Q: The target is a TOBE domain-containing protein from a Betaproteobacteria bacterium.

Target sequence: MSNRIAVMNAGRIEQIGRPAEIYERPATRFVAEFIGRMNFFTRDEKIVAIRPERARLATERPEIGFAVRGAVRHVLYLGATLEYHLTLDSGERALVEAQNDGNAPPFAAGSIVWFTAPAESCFGM

Starting antibody Fv, numbered sequentially along each chain: VH: QVQLQQSGPELVRPGVSVKISCKGSGYNFIVYAIHWVKQSHAESLEWIGVIRIFFLETNYNQKFKDKATMTVDISSSTAYLELARLTSEDSAIYYCARGYVNQGVMDYWGQGTLVTVSS VL: DIVMTQTPKFLLVSAGDKVTITCKASQSILLALTWYQQKPGQSPKLLIYYADTRATGVPDRFTGSGYGTDFTFTISTVQAEDLAVYFCQQYEDEPYTFGGGTKVEIK

Modelled complex:
Amino acid sequence: MSNRIAVMNAGRIEQIGRPAEIYERPATRFVAEFIGRMNFFTRDEKIVAIRPERARLATERPEIGFAVRGAVRHVLYLGATLEYHLTLDSGERALVEAQNDGNAPPFAAGSIVWFTAPAESCFGM
Amino acid sequence: QVQLQQSGPELVRPGVSVKISCKGSGYNFIVYAIHWVKQSHAESLEWIGVIRIFFLETNYNQKFKDKATMTVDISSSTAYLELARLTSEDSAIYYCARGYVNQGVMDYWGQGTLVTVSS
Amino acid sequence: DIVMTQTPKFLLVSAGDKVTITCKASQSILLALTWYQQKPGQSPKLLIYYADTRATGVPDRFTGSGYGTDFTFTISTVQAEDLAVYFCQQYEDEPYTFGGGTKVEIK
């Protein structure tokens, strides 16, 4: 049904859990970067981490969740996915991964957007 | 409040090295980055590089890659800039500045360290 | 490297005058531009980031605008304490680069 795995670093266990739990809530930076791409932001004296596929782009600031202004630097077509590369108002670089459904992407290079994510997709480190 | 306190002025001879310190206080040192900037004269600012402490990552302006070495001592909340093989062209004020972990906006600056290289 | 061309190099103005400074980037930096103020004998101070956003505590008389390659910084009514050198800086791509500065003097 569900299996638990251990992520190891130099012979030490960094984290044990189900693959989905480790992916969504990595305990350390080593784990986060080992299992996939991650956005890191400095906010309120801590690091906020958000996976690119859990982020969204919007034209308007959402009322709840993580939100910050950004501009689309470029859009990469990676087969089944699109990858939006942003510069945020803080200067931080960010990635948003979306499905490539064959239609024109809703945002082109140069678009001014909101980088957003639901609160449950954000974790502090 | 946020403070970046730099070491005092240096008067050095050509060919030696100097190590400048920058102590951060009043904030969570490890979740920010430290940038280093050279000011050769009132109207000349050059970015040397950044040390992103949380990631243990350094990025240098290629112009300074063989001149500058950035390090950090997390336990003392202190960043260092070492300048090697000094010439008169290295005479300048050197600033440290704080930024968010992945950014080039420098929101708080140290007071600067004057380095004078005399022949 | 992205070259930032800042004009003018020098302004002599009276208190109450409007100051306008421009920065032009050699390639698009979208909105990734800061403006710093450096008063005599002081380190730079962040005034504006992301082209138009004032840093905390910065008075309303300081404004920024622009997108892409052309950016403008304005002091709507200059005050005596605004005597300084002003710099733009792009942060779209490393190495981050500064404009050549604009010295503003009050007569």

A: The structures and outcomes here all come from a predictive model rather than measurement, and real binding may differ.

Q: The first candidate changes heavy F to G at position 54 and light L to R at position 31. Heavy F54 rests against target I47 and M125, and light L31 against target I112. What happens?

A: Computed binding goes down sharply, and the model cannot place the antibody reliably, so there are no new contacts to describe. Glycine removes a ring from a nonpolar patch, while arginine brings charge to another. Either could be responsible, and the starting design remains the baseline.

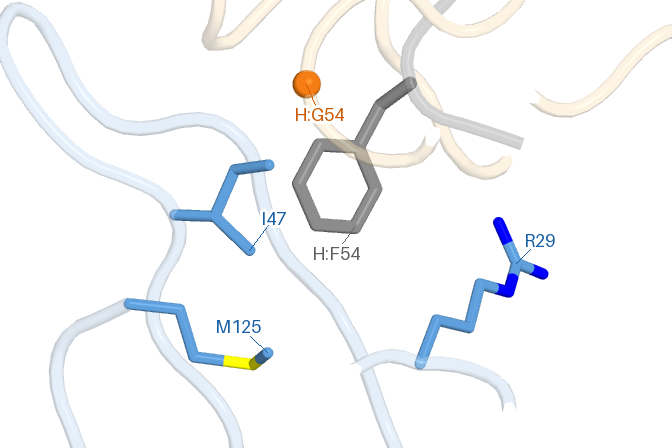
Heavy F54G near target R29, I47 and M125, with the old side chain gray, the new residue orange and the target's residues blue. Here and below, any dashes link polar atoms that lie close in one sampled model; the text follows the consensus of the predictions, so the two can differ.

Q: What about heavy F to W at position 54, with heavy V to T at position 105? F54 has those same partners, and V105 only grazes target S90.

A: This is a poorer predicted binder, again with an uncertain placement, and is set aside. Tryptophan may fit the I47 and M125 patch less well than phenylalanine, or the more polar threonine may be at fault.

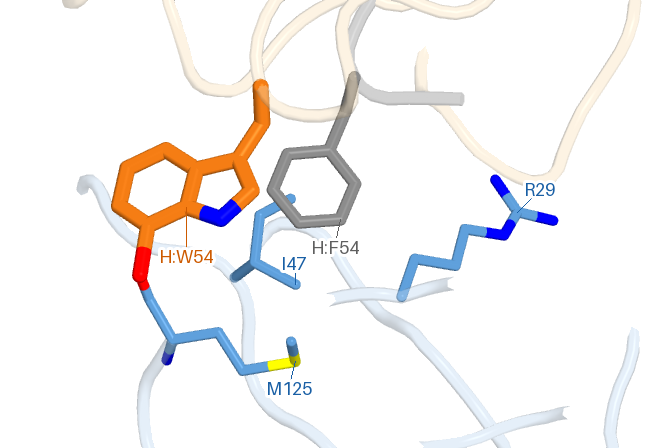
Heavy F54W with target R29, I47 and M125.

Q: Next are heavy V to Q at position 31 and heavy F to D at position 55. V31, in CDR-H1, lies against target E45, K46 and I47, and its backbone hydrogen-bonds to T42. F55, in CDR-H2, leans on target R29 and F40.

A: The pair is predicted to weaken binding greatly, and no dependable arrangement emerges. Both mutations make a nonpolar contact residue polar, which plausibly costs packing, though their shares cannot be separated. Neither is kept.

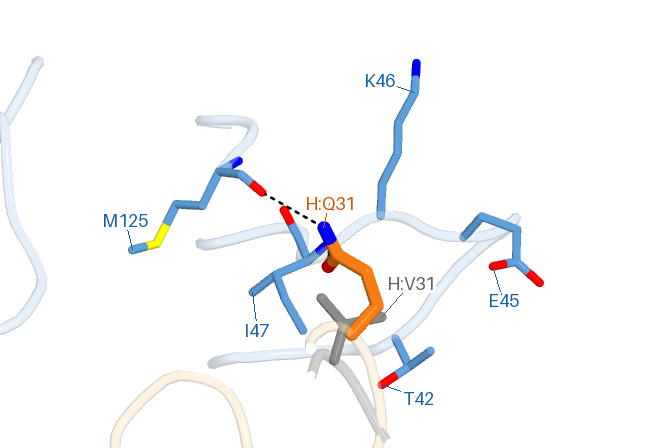
Heavy V31Q with target T42, E45, K46, I47 and M125.

Q: How do heavy R to L at position 98 and light D to E at position 52 fare? Heavy R98 has no consistent contact with the target, and light D52 just brushes target R69.

A: They underperform badly in silico, leaving the complex uncertain and the baseline in place. The contacts do not explain this. An arginine at the base of CDR-H3 often supports the loop, so an indirect effect is possible.

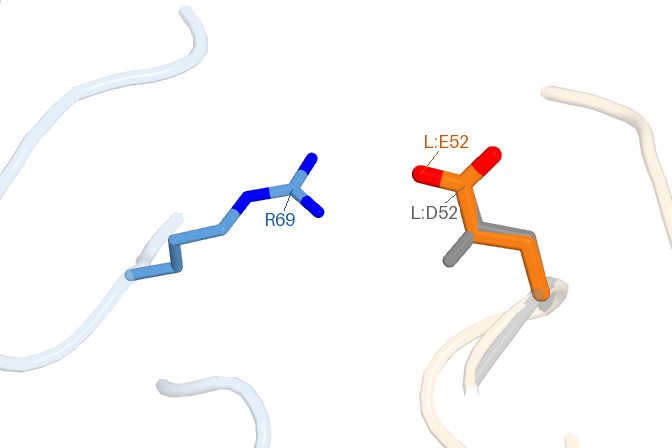
Light D52E near target R69, with the variant laid onto the earlier design's pose.

Q: Now take heavy Q to S at position 103, in CDR-H3. The glutamine sits against target S90 and G91.

A: This is predicted to strengthen binding greatly, and it becomes the baseline. Serine keeps the G91 contact and hydrogen-bonds to the backbone of S90. Heavy N102 gains a hydrogen bond to the backbone of target F40, although heavy V101 loses its packing against target F41 and T42. A short polar side chain probably lets the loop settle close to the target's main chain.

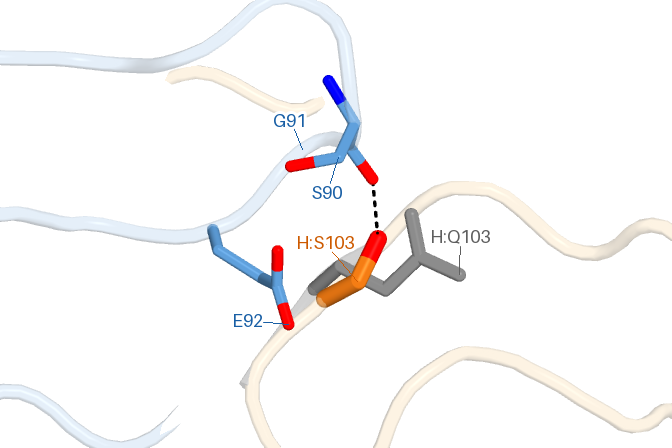
Heavy Q103S with target S90, G91 and E92.

Q: In the same loop, what does heavy Y to R at position 100 do? The tyrosine touches target T42, S90 and E92.

A: Computed binding is about the same, so tyrosine stays. Arginine retains those contacts and forms a salt bridge with E92, but it also comes close to target R43. The repulsion may cancel the attraction.

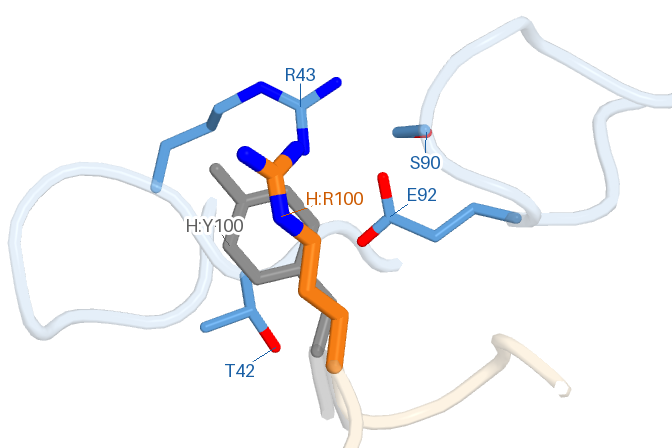
Heavy Y100R with target T42, R43, S90 and E92.

Q: Another candidate pairs heavy Y to W at position 32 with heavy Y to V at position 100. Y32 contacts target T42 and E45, hydrogen-bonding to the latter, while Y100 spans T42, S90 and E92.

A: It underperforms in silico and is dropped. Heavy W32 keeps T42 but loses E45, heavy V100 no longer reaches S90, and the bond from heavy N102 to target F40 disappears. The missing hydroxyl at 32 and the shorter reach at 100 are both plausible causes.

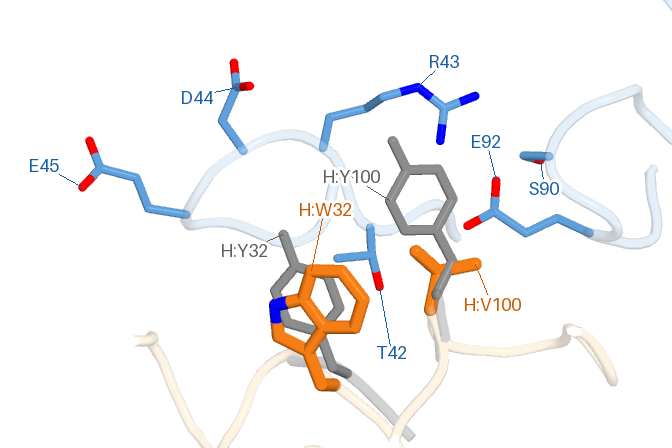
Heavy Y100V and Y32W with target T42, R43, D44, E45, S90 and E92.

Q: Consider heavy L to Y at position 56 and light Y to F at position 50. Heavy L56 has no lasting target contact. Light Y50, in CDR-L2, lies on target G70, L88 and D89 and hydrogen-bonds to the backbone of G70 and A71.

A: The result is a better predicted binder, and both mutations enter the baseline. Light F50 preserves the packing without the hydrogen bonds, heavy Y56 still makes no regular contact, and heavy E57 loses a salt bridge with target R29. The hydroxyl seems dispensable, perhaps because its bonds barely repay the cost of shedding water. The contacts do not reveal which mutation brings the gain.

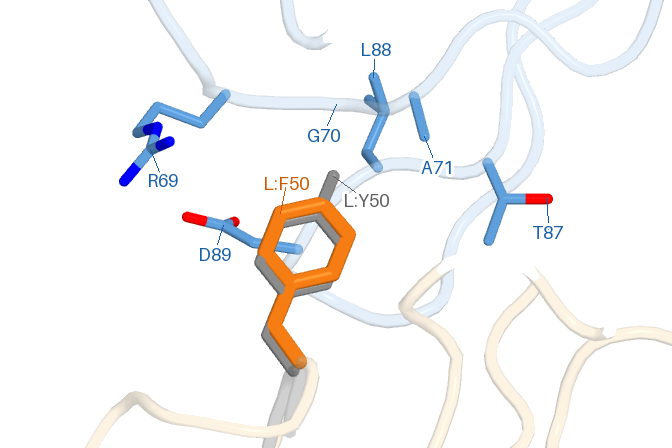
Light Y50F with target R69, G70, A71, T87, L88 and D89.

Q: What follows from heavy V to I at position 105 and light E to L at position 92? Heavy V105 hardly reaches target S90 and G91. Light E92, in CDR-L3, lies against target R73 and forms a salt bridge with it, hydrogen-bonds to T87, and bonds to R93 through its backbone.

A: Computed binding goes up, making this the new baseline. Heavy I105 now packs against S90 and G91. Light L92 rests on R73 and T87 and keeps the backbone bond to R93. Some other contacts go, including the bond from light Y91 to the backbone of target D89. Added nonpolar packing may outweigh the lost polar interactions, but neither mutation can be credited alone.

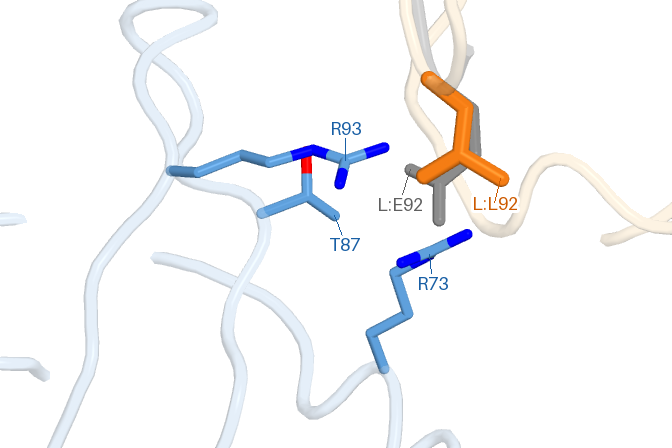
Light E92L with target R73, T87 and R93.

Q: Heavy Y to R at position 100 returns, now with heavy D to E at position 107. Y100 still touches target T42, S90 and E92, and D107 has no stable partner on the target.

A: Predicted binding is essentially unchanged, and the baseline stands. Heavy R100 again pairs with target E92 while approaching R43, consistent with offsetting charges. Heavy E107 finds no steady partner either.

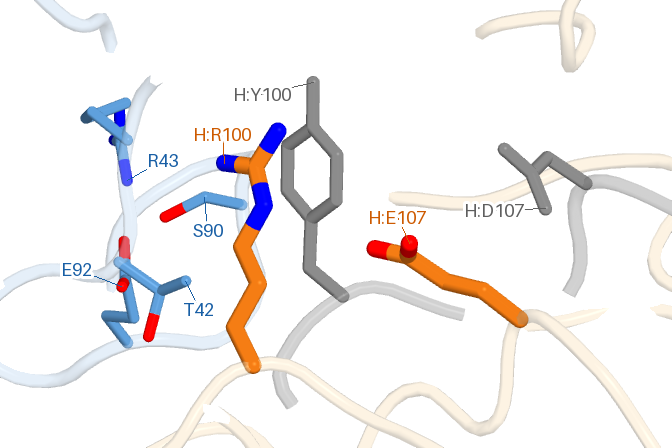
Heavy Y100R and D107E with target T42, R43, S90 and E92.

Q: What about light F to L at position 50? The ring covers target G70, L88 and D89.

A: This is a much poorer predicted binder, so phenylalanine stays. Leucine keeps only D89. Light L30 also loses target A71, light L31 loses I112, and heavy I105 loses S90, despite some new CDR-H3 contacts. Since both tyrosine and phenylalanine cover this patch, a broad, flat ring seems to be what seats the light chain here.

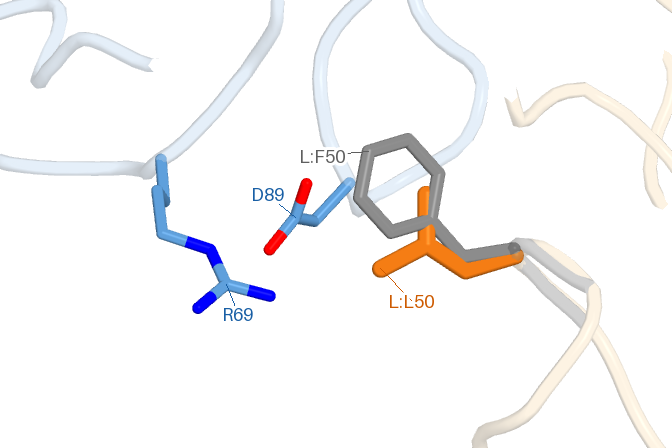
Light F50L near target R69 and D89, with the old binder laid onto the new pose.

Q: Next come heavy R to Q at position 52 and heavy N to K at position 102. R52 makes no persistent target contact, while N102 hydrogen-bonds to the backbone of target F40.

A: The candidate performs comparably in silico and is not adopted. Heavy Q52 remains unengaged, and heavy K102 gives up the bond and only skims target G91, E92 and R93. Light Y91 regains its bond to target D89, and other contacts shuffle, which may compensate.

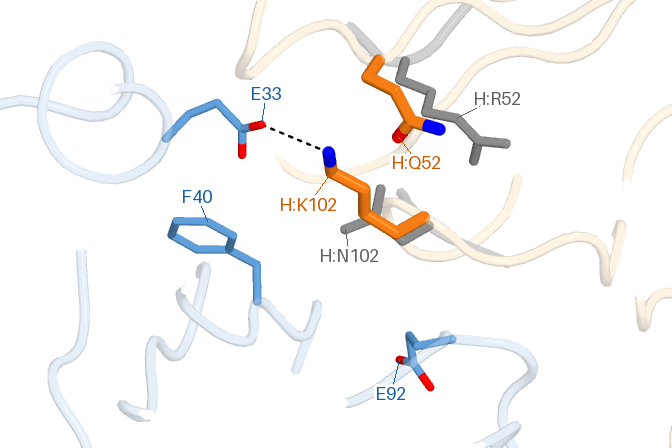
Heavy N102K and R52Q with target E33, F40 and E92.

Q: How do heavy F to S at position 54 and light L to F at position 31 compare? Heavy F54 now contacts target R29, I47 and M125, and light L31 contacts target I112.

A: They are predicted to weaken binding and are not kept. Heavy S54 retains only a faint touch on I47. Light F31 still meets I112, but light Y67 loses its hydrogen bond to the backbone of target G110. Lost packing at 54 is a likely contributor, although every replacement there comes with a second mutation.

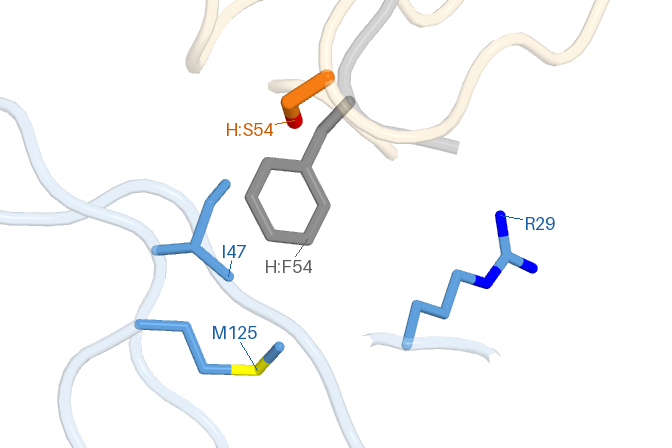
Heavy F54S with target R29, I47 and M125.

Q: And light L to I at position 30, in CDR-L1? The leucine lies against target A71 and R73.

A: Computed binding holds roughly level, so leucine remains. Isoleucine keeps R73 and loses A71, suggesting that the A71 contact matters little by itself.

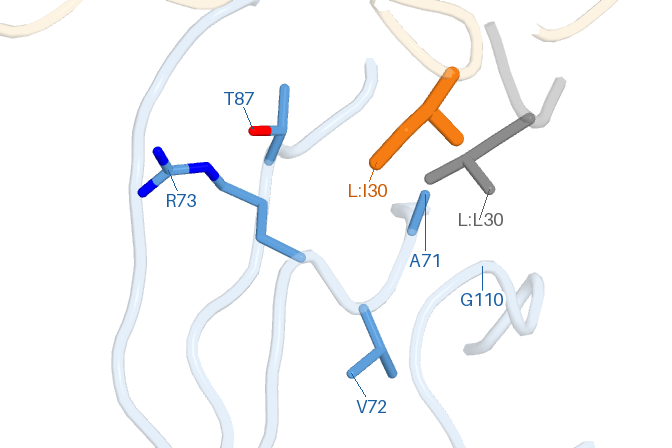
Light L30I with target A71, V72, R73, T87 and G110.

Q: Which design is best overall?

A: The one carrying heavy L56Y, Q103S and V105I with light Y50F and E92L. It is a far better predicted binder than the start, with a confidently modelled interface.

Its sequence: VH: QVQLQQSGPELVRPGVSVKISCKGSGYNFIVYAIHWVKQSHAESLEWIGVIRIFFYETNYNQKFKDKATMTVDISSSTAYLELARLTSEDSAIYYCARGYVNSGIMDYWGQGTLVTVSS VL: DIVMTQTPKFLLVSAGDKVTITCKASQSILLALTWYQQKPGQSPKLLIYFADTRATGVPDRFTGSGYGTDFTFTISTVQAEDLAVYFCQQYLDEPYTFGGGTKVEIK

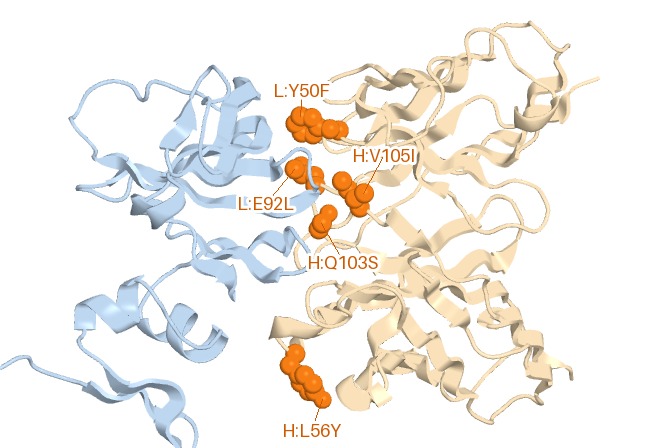
The final complex, with the target pale blue, the binder pale orange and side chains that differ from the start as orange spheres.

Q: What does this target want from a binder?

A: The predictions most clearly favor a small polar residue at heavy 103, bonding to the backbone of target S90, and an aromatic ring at light 50, over target G70, L88 and D89. Evidence from paired mutations also supports isoleucine at heavy 105 beside target S90 and G91, and leucine at light 92 against target R73 and T87. Light D93, never varied, supplies salt bridges to target R73 and R93.

With the same caution about pairs, they favor keeping heavy V31 and Y32 near target T42 and E45, heavy F54 on target I47 and M125, heavy F55 on target R29 and F40, and light L31 on target I112. Heavy 100 accepts tyrosine or arginine, and light 30 leucine or isoleucine.

The predictions argue against trading these rings for small or aliphatic residues, making the nonpolar contacts polar, or assuming that a residue with little target contact is free to change. An added salt bridge near target E92 brings no computed gain, perhaps because R43 is so close.